User: The target is a CopG-family ribbon-helix-helix protein, or possibly one domain of it, from an unclassified Candidatus Bathyarchaeota archaeon.

Target sequence: MQKTAERLVVPVRFSRSEIEKIDKTVERLGLKSRSELIREATEKYIQEAGSLKVIEIRDNVSLQEAKAEILAYLRHHKEAETFDIANDLRLDLDLTVRALKELWEEGKVS

Starting nanobody: QVQLVESGGGSVQAGGSLRLSCAASGSAGRPKSKAWFRQAPGKGREGVAVISSGTIYADAVKGRFTISQDNAKNTLYLQMNSLKPEDTAMYYCAAGILIGGSRGALNEKLWHYWGQGTQVTVSS

Predicted starting complex, target first:
């Protein structure tokens, strides 16, 4: 009698915006499914005891280039958050925060 | 363009309560996300409470502090109950753009506008 046949379903609810982020990450990383992302993220978190995700950041992006990219990003991502912007565009967090402040002061984001 | 002014700080005995206020002024389009941070002597500035797409509290203050806001008055509040000596710090009001509701919102680097701070001192 096999003892390894158990597979359990753990139902988890996500908001629409969370699902959109998951789907974009699945596509960006070349994963096969939402479930693959969730399992990999869970395993990594457990193994690394909550280590921060390491993201390759572009260090040759000017403030003006960052602002233009952020504006283009926001046309397609109405509920984007600062971390989403920085991660998806591979921008330094400080640069992202500064660019957002300038765009806000110019009236280009709300 | 955005100005944040804290008030309501002071000295209180352990177990006491204080209510901090942060008056926000500035042009239309003012950032919707608000937070309280604090900095104790010799320590870094740490997030205390955030109101954005949700409400987030640092573990050290959960159940004792309550963040709220009155949009009609453009005022942010921090109700601090059951105060402890380790709550002694300069408390700062902050406002931010596209902050979100994750625990990353407690990261001071995300916040764009800051007040000057109000001192809270809790004695034994």
């Amino acid at each position: 009698m096999q003892k390894t046949a158990e597979r359990l379903v753990v139902p988890v609810r996500f908001s629409r915006s969370e699902i959109e982020k998951i789907d974009k990450t699945v596509e960006r990383l070349g994963l096969k499914s939402r479930s693959e992302l969730i399992r990999e993220a869970t395993e990594k978190y457990i193994q690394e005891a909550g280590s921060l995700k390491v993201i390759e950041i572009r260090d040759n992006v000017s403030l003006q280039e960052a602002k233009a990219e952020i504006l283009a990003y926001l046309r397609h991502h109405k509920e984007a958050e600062t971390f989403d912007i920085a991660n998806d565009l591979r921008l330094d967090l400080d640069l992202t925060v500064r660019a957002l402040k300038e765009l806000w002061e110019e009236g280009k984001v709300s | 363009q955005v100005q944040l002014v804290e008030s309501g700080g002071g000295s209180v005995q352990a177990g006491g309560s204080l209510r901090l206020s942060c008056a926000a002024s500035g042009s239309a389009g003012r950032p919707k996300s608000k937070a309280w941070f604090r900095q104790a002597p010799g320590k870094g500035r740490e997030g205390v409470a955030v109101i954005s797409s949700g409400t987030i509290y640092a573990d050290a203050v959960k159940g004792r502090f309550t963040i709220s806001q009155d949009n009609a008055k453009n005022t942010l509040y921090l109700q601090m109950n059951s105060l402890k000596p380790e709550d002694t710090a300069m408390y700062y009001c902050a406002a931010g753009i596209l902050i979100g509701g994750s625990r990353g919102a407690l990261n001071e680097k995300l916040w764009h506008y800051w007040g000057q701070g109000t001192q809270v001192t809790v004695s034994s």

Where is the site?

Advisor: It takes in the target's helical residues Leu74, Thr82 to Asp84, Leu93, Asp94, Val97, Leu100, Lys101, Trp104 and Glu105, plus loop residues Ala80, Glu81, Val109 and Ser110. The binder approaches with its CDR1 and CDR3 loops. Numbering runs sequentially along each chain, without an antibody scheme. All structures and binding effects here are computed, not measured, and may be mistaken. Each design is compared with its parent, the best one so far.

User: The binder's Pro31, in CDR1, rests against the target's Trp104. What happens with serine in its place?

Advisor: Predicted affinity falls sharply, and no reliable binding arrangement emerges. Small, polar serine probably offers the indole ring too little nonpolar surface.

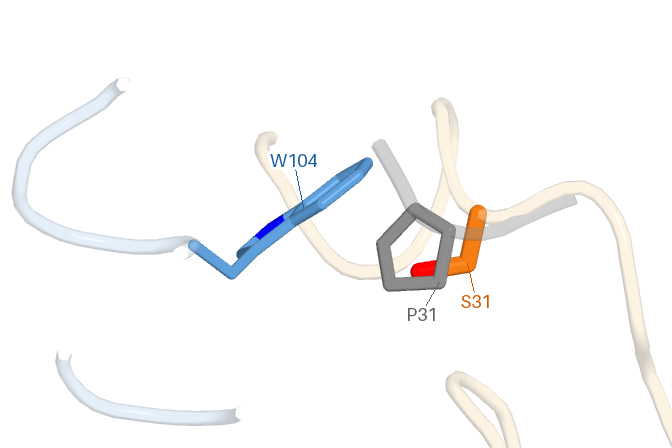
Serine in place of Pro31, laid onto the parent's pose by the target's Trp104, with the old side chain gray, the new one orange and target residues blue. Dashes in these pictures mark polar contacts in a single prediction; the text follows the consensus of the predictions, so the two can differ.

User: Nearby, the binder's Gly29 makes a backbone hydrogen bond to the target's Trp104. What about leucine in place of Gly29?

Advisor: Predicted affinity holds about level, so the parent stays. Leucine lies against that tryptophan but the hydrogen bond goes, apparently an even trade.

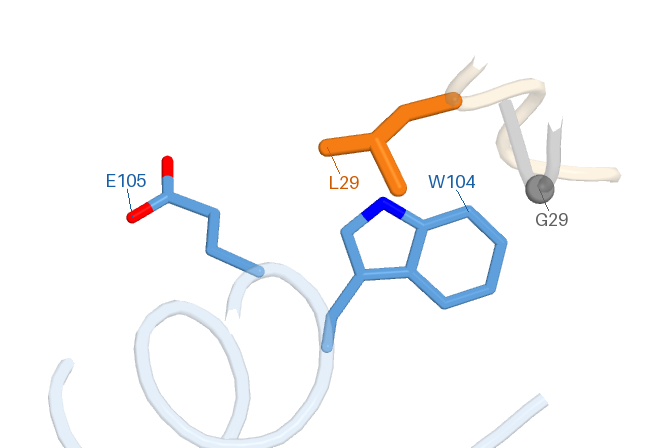
Leucine in place of Gly29, with the target's Trp104 and Glu105.

User: In CDR3, Tyr113 leans on the target's Lys101 and Trp104 and hydrogen-bonds to its Glu105. How does glutamine do in place of Tyr113?

Advisor: Predicted affinity falls, and the binder's placement becomes uncertain. Glutamine can form hydrogen bonds, but it presumably lacks the ring surface and reach to serve all three neighbors.

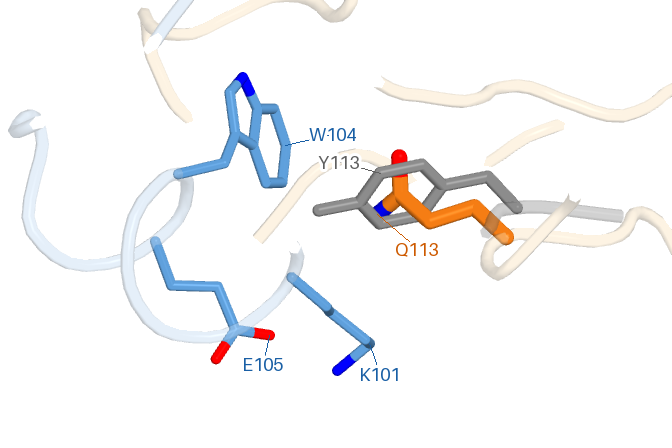
Glutamine in place of Tyr113, with the target's Lys101, Trp104 and Glu105.

User: And leucine in place of CDR3's Ile99, which only grazes the target's Glu81?

Advisor: That lowers predicted affinity and leaves the pose in doubt. So faint a contact doesn't explain the loss, though isoleucine's branching might help shape the loop.

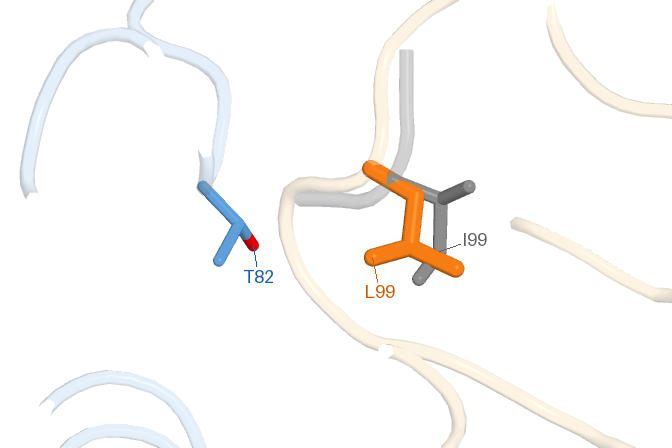
Leucine in place of Ile99, laid onto the parent's pose near the target's Thr82.

User: Leu110 of CDR3 nestles against the target's Thr82, Phe83 and Leu93. What does lysine in place of Leu110 do?

Advisor: There is a steep fall in predicted affinity, with no dependable pose. The patch is largely nonpolar, and burying a charge there is likely costly.

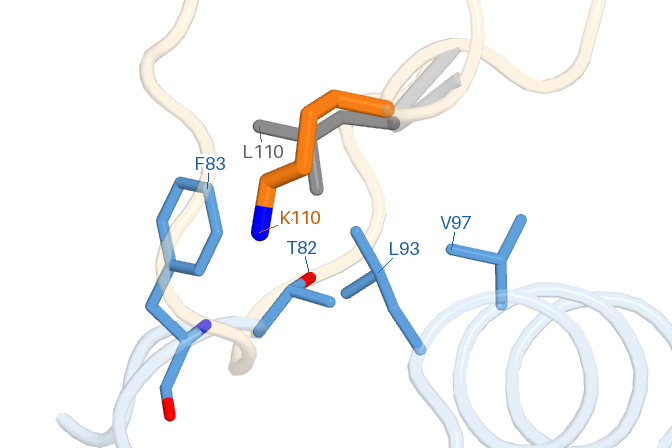
Lysine in place of Leu110, laid onto the parent's pose with the target's Thr82, Phe83, Leu93 and Val97.

User: Back at the binder's Pro31, against the target's Trp104, what about tyrosine?

Advisor: Predicted affinity falls, and the complex cannot be placed with confidence. Aromatic rings often pair well, but this one may be too bulky for the space.

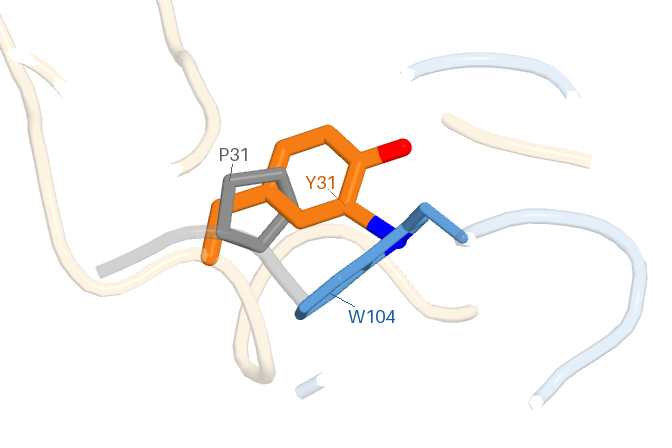
Tyrosine in place of Pro31, with the target's Trp104.

User: What about serine in place of the binder's Leu110, on the target's Thr82, Phe83 and Leu93?

Advisor: Predicted affinity falls a long way, again without a trustworthy pose. Serine carries no charge, so the loss shared with lysine is probably leucine's hydrophobic fit.

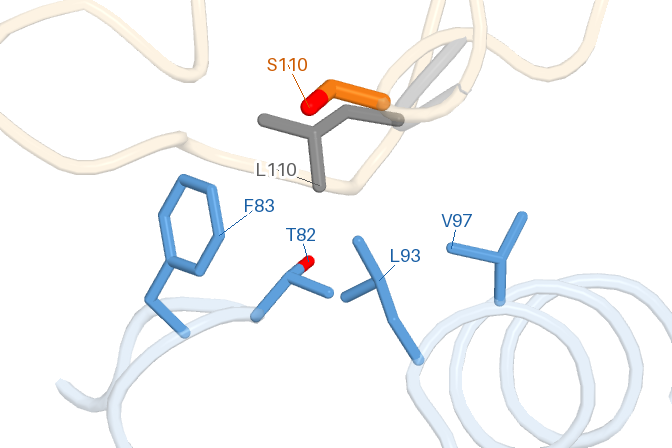
Serine in place of Leu110, laid onto the parent's pose with the target's Thr82, Phe83, Leu93 and Val97.

User: And leucine in place of the binder's Pro31, beside the target's Trp104?

Advisor: Predicted affinity rises, and this design becomes the parent. Leu31 keeps the tryptophan contact, the binder's Ser27 gains a backbone hydrogen bond to that same residue, and its Ile97 reaches the target's Lys101. A flexible, medium-sized aliphatic side chain seems to fit the indole better than proline, serine or tyrosine.

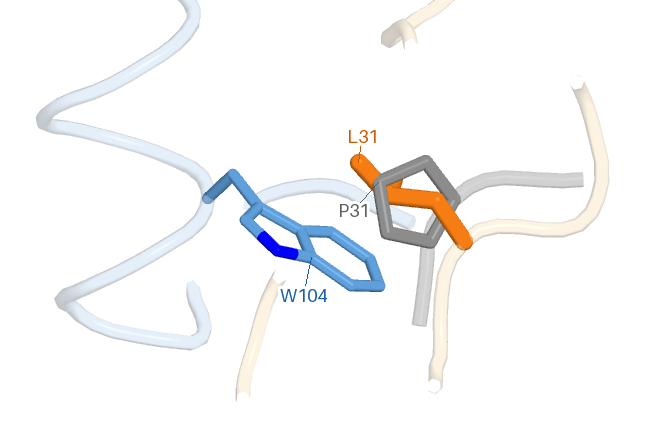
Leucine in place of Pro31, with the target's Trp104.

User: His112 in CDR3 touches the target's Val97 and Lys101 and hydrogen-bonds to the Val97 backbone. How does tryptophan fare in place of His112?

Advisor: Up goes predicted affinity, making this the parent, with Leu31 retained. Trp112 gives up Val97 and lies across the target's Leu100, Lys101 and Trp104. The binder's Ser27 and framework Val2 now rest on that target tryptophan too, although Ser27 and Ile97 lose their hydrogen bonds and Ile97 its lysine contact. Broader nonpolar coverage of the helix likely outweighs those losses.

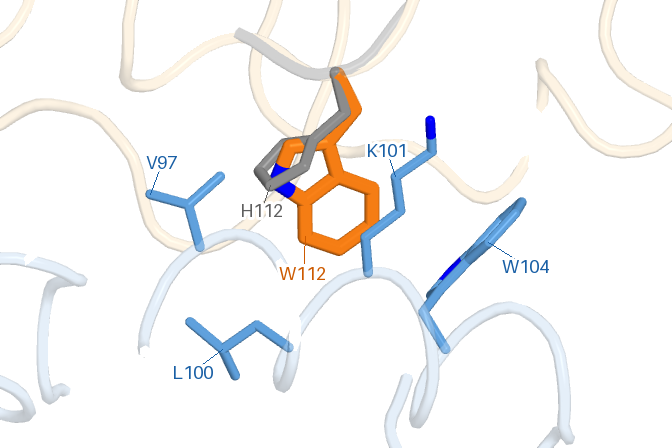
Tryptophan in place of His112, with the target's Val97, Leu100, Lys101 and Trp104.

User: The binder's Gly101, in CDR3, just brushes the target's Glu81. What about tyrosine in place of Gly101?

Advisor: Predicted affinity falls. The tyrosine finds no lasting partner on the target, and the loop may miss glycine's backbone freedom.

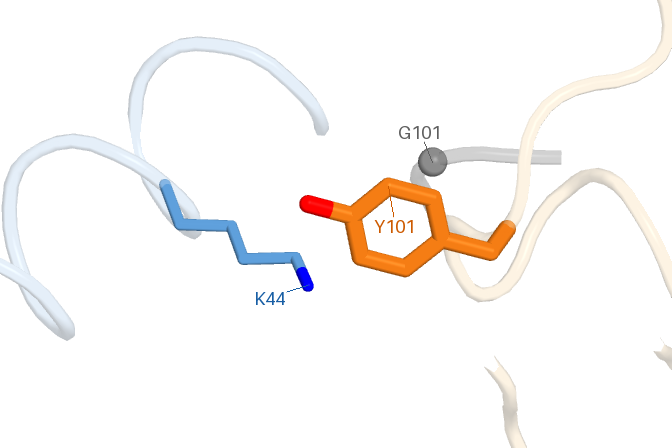
Tyrosine in place of Gly101, with the target's Lys44.

User: In this parent, CDR1's Arg30 lies against the target's Trp104. What follows from leucine in place of Arg30?

Advisor: A large fall in predicted affinity. Leucine hardly reaches the tryptophan, the binder's Val2 and Tyr113 lose it as well, and Tyr113 loses its hydrogen bond to the target's Glu105. Arginine's long chain and flat, charged tip can suit an aromatic face, and may steady this whole cluster.

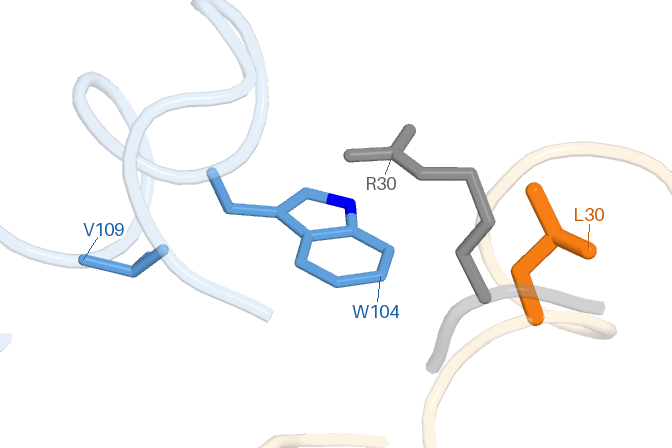
Leucine in place of Arg30, with the target's Trp104 and Val109.

User: Asn107 of CDR3 skims the target's Phe83. What about tryptophan in place of Asn107?

Advisor: Predicted affinity falls steeply. The new ring meets the target's Leu93 and the pose shifts: the binder's Ile97 reaches the target's Ser110, while its Val2 and Tyr113 leave the target's Trp104. The added bulk seems to pull the binder off better contacts.

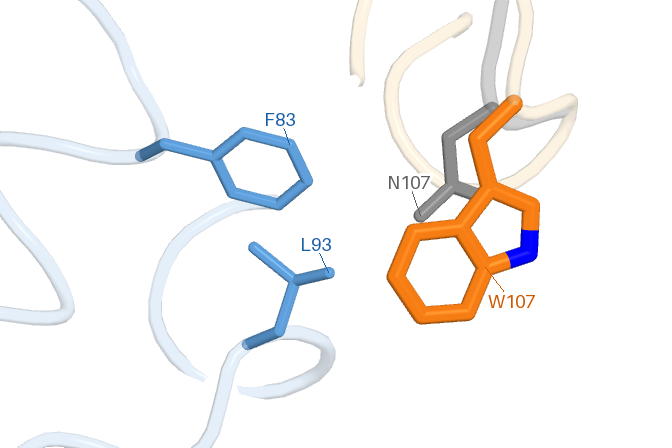
Tryptophan in place of Asn107, with the target's Phe83 and Leu93.

User: The binder's Gly104, in CDR3, also lightly touches the target's Phe83. How does valine do in place of Gly104?

Advisor: It brings a sharp fall in predicted affinity. Valine settles on the phenylalanine, but the binder's Leu110 loses its own contact there. A short, branched side chain may displace that leucine or strain the loop.

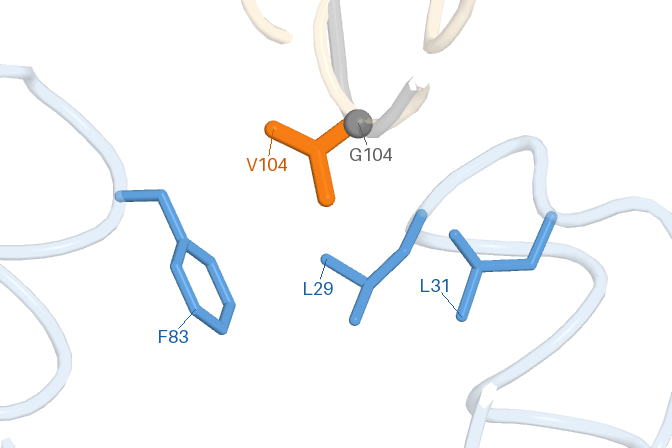
Valine in place of Gly104, with the target's Leu29, Leu31 and Phe83.

User: What about leucine in place of the binder's Tyr113, which spans the target's Lys101, Trp104 and Glu105?

Advisor: Predicted affinity falls. Leucine makes no persistent contact, the binder's Trp112 slides from the target's Leu100 to Val97, and the binder's Val2 leaves the target's Trp104. Considering glutamine too, neither polarity nor hydrophobicity alone appears to replace a ring tipped with a hydroxyl.

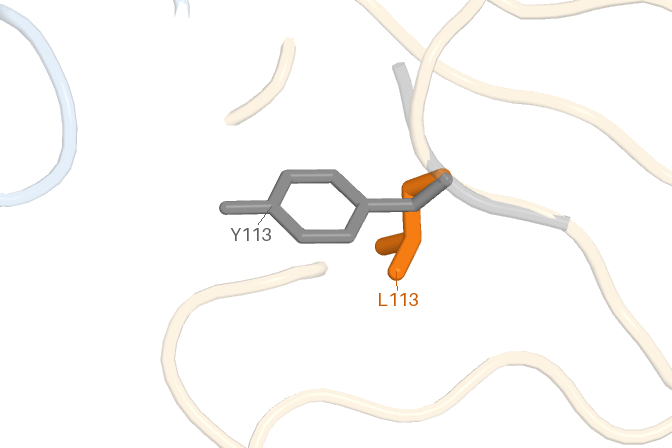
Leucine in place of Tyr113, with the old binder laid onto the new pose.

User: The parent's Leu31 sits against the target's Trp104. And with tryptophan in place of Leu31?

Advisor: Predicted affinity falls heavily, and no convincing pose is found. Together with tyrosine's result, this suggests the position has little room for large aromatic rings.

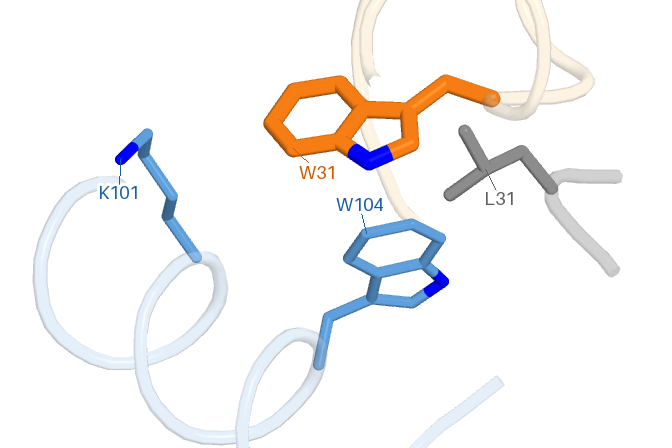
Tryptophan in place of Leu31, with the target's Lys101 and Trp104.

User: CDR3's Leu98 contacts the target's Leu74, Glu81 and Leu100, and its backbone hydrogen-bonds with the target's Thr82. What does isoleucine in place of Leu98 do?

Advisor: Predicted affinity falls sharply. Isoleucine holds no stable contact, and the binder's Val2 and Ser27 come off the target's Trp104. A new salt bridge from the binder's Arg103 to the target's Glu81 doesn't compensate. Branching next to the backbone may spoil both the reach into the pocket and the hydrogen bonding.

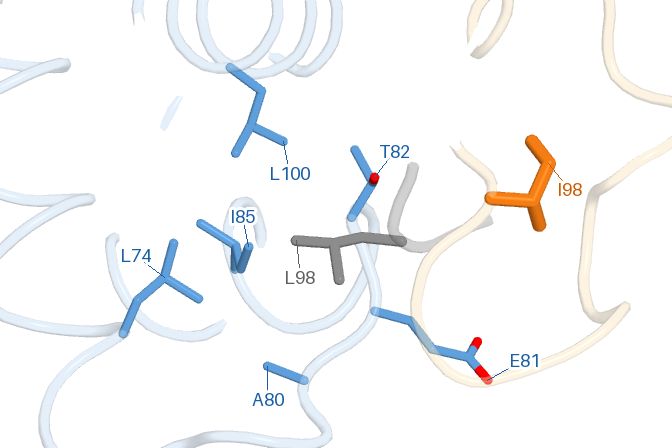
Isoleucine in place of Leu98, with the target's Leu74, Ala80, Glu81, Thr82, Ile85 and Leu100.

User: What about arginine in place of the binder's Tyr113, next to the target's Lys101, Trp104 and Glu105?

Advisor: The fall in predicted affinity is large. Arginine might have paired with the glutamate, but it ends up near the positive lysine, and the binder's Val2 loses the target's Trp104. Repulsion probably adds to the cost of removing the ring.

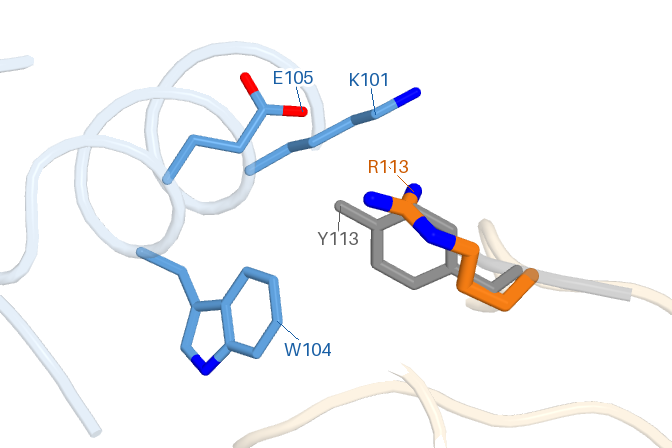
Arginine in place of Tyr113, with the target's Lys101, Trp104 and Glu105.

User: Take two binder swaps together: tyrosine in place of Leu98, which meets the target's Leu74, Glu81, Thr82 and Leu100, and arginine in place of Gly104, which grazes the target's Phe83. What happens?

Advisor: Predicted affinity rises, and both swaps join the parent. Tyr98 keeps leucine's contacts and backbone hydrogen bonds and extends to the target's Val109. Arg104 lies on the target's Phe83 and forms salt bridges with its Glu81 and Asp84. The binder's Lys32 also hydrogen-bonds to the backbone of the target's Ser110, and its Trp112 gains a backbone hydrogen bond with the target's Lys101. Fuller pocket filling and charge pairing are both plausible reasons, but neither swap can be credited alone.

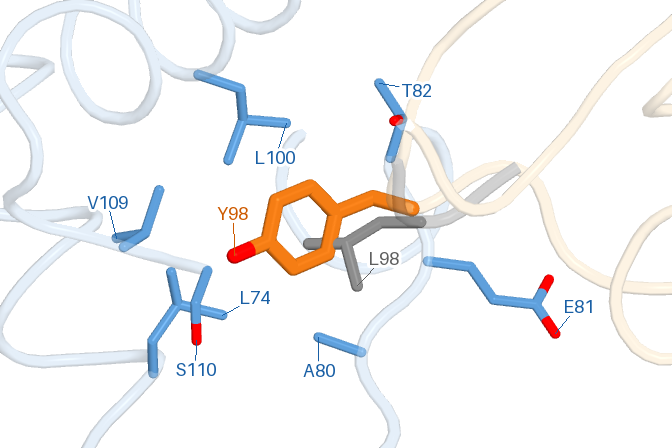
Tyrosine in place of Leu98, with the target's Leu74, Ala80, Glu81, Thr82, Leu100, Val109 and Ser110.

User: Now take methionine in place of the binder's Arg104, on the target's Glu81, Phe83 and Asp84, with leucine in place of the binder's Tyr113, on the target's Lys101, Trp104 and Glu105. How does that fare?

Advisor: Predicted affinity falls far below the parent's. Methionine keeps the phenylalanine contact without the salt bridges, and leucine again has no steady partner. The binder's Tyr98 picks up the target's Ala80, but the new hydrogen bonds from the binder's Lys32 and Trp112 vanish, and Trp112 moves from the target's Leu100 to Val97. The leucine swap was unfavorable alone in an earlier parent, so the lost salt bridges may be only part of the reason.

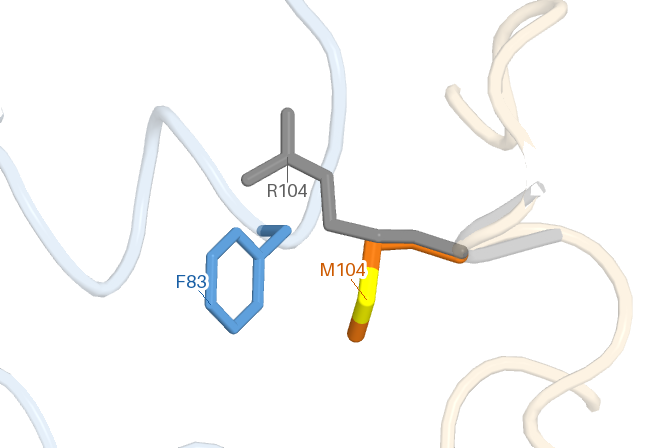
Methionine in place of Arg104, with the target's Phe83.

User: Which design is best overall?

Advisor: The one carrying Leu31, Tyr98, Arg104 and Trp112. Its predicted affinity is far above the starting nanobody's, and its interface is modelled with confidence.

Its sequence: QVQLVESGGGSVQAGGSLRLSCAASGSAGRLKSKAWFRQAPGKGREGVAVISSGTIYADAVKGRFTISQDNAKNTLYLQMNSLKPEDTAMYYCAAGIYIGGSRRALNEKLWWYWGQGTQVTVSS

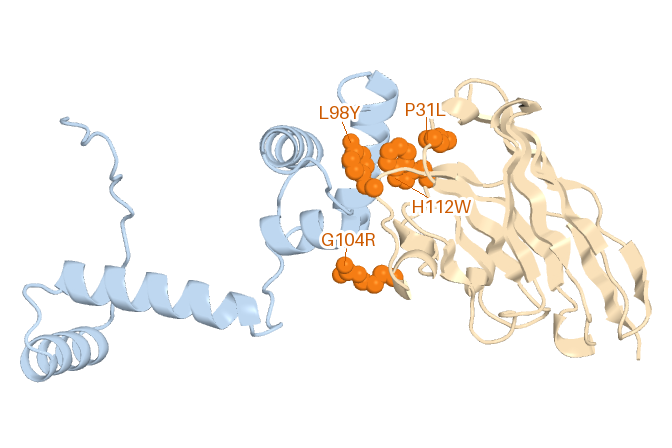
The whole final complex, with the target pale blue, the binder pale orange and side chains that differ from the start as orange spheres.

User: So what does this target want from a binder?

Advisor: The predictions favor surrounding the target's Trp104, here with the binder's Val2, Ser27, Arg30, Leu31, Ile97, Trp112 and Tyr113. Within that cluster they prefer arginine at 30, a medium aliphatic side chain at 31, a broad ring at 112, and tyrosine at 113, whose hydroxyl reaches the target's Glu105.

They also favor leucine at binder position 110, against the target's Thr82 and Phe83, and leucine or tyrosine at 98, filling the pocket by the target's Leu74 and Leu100 while bonding to its Thr82 through the backbone. Arginine at 104 complements the target's Glu81 and Asp84, though its support comes only from paired swaps.

On the binder, they disfavor serine or large aromatics at 31, polar or charged side chains at 110, and positive charge at 113 beside the target's Lys101. They also weigh against branching next to the backbone at 98 and 104, leucine at 99, and bulky rings at 101 and 107, where a light contact does not mean room to spare.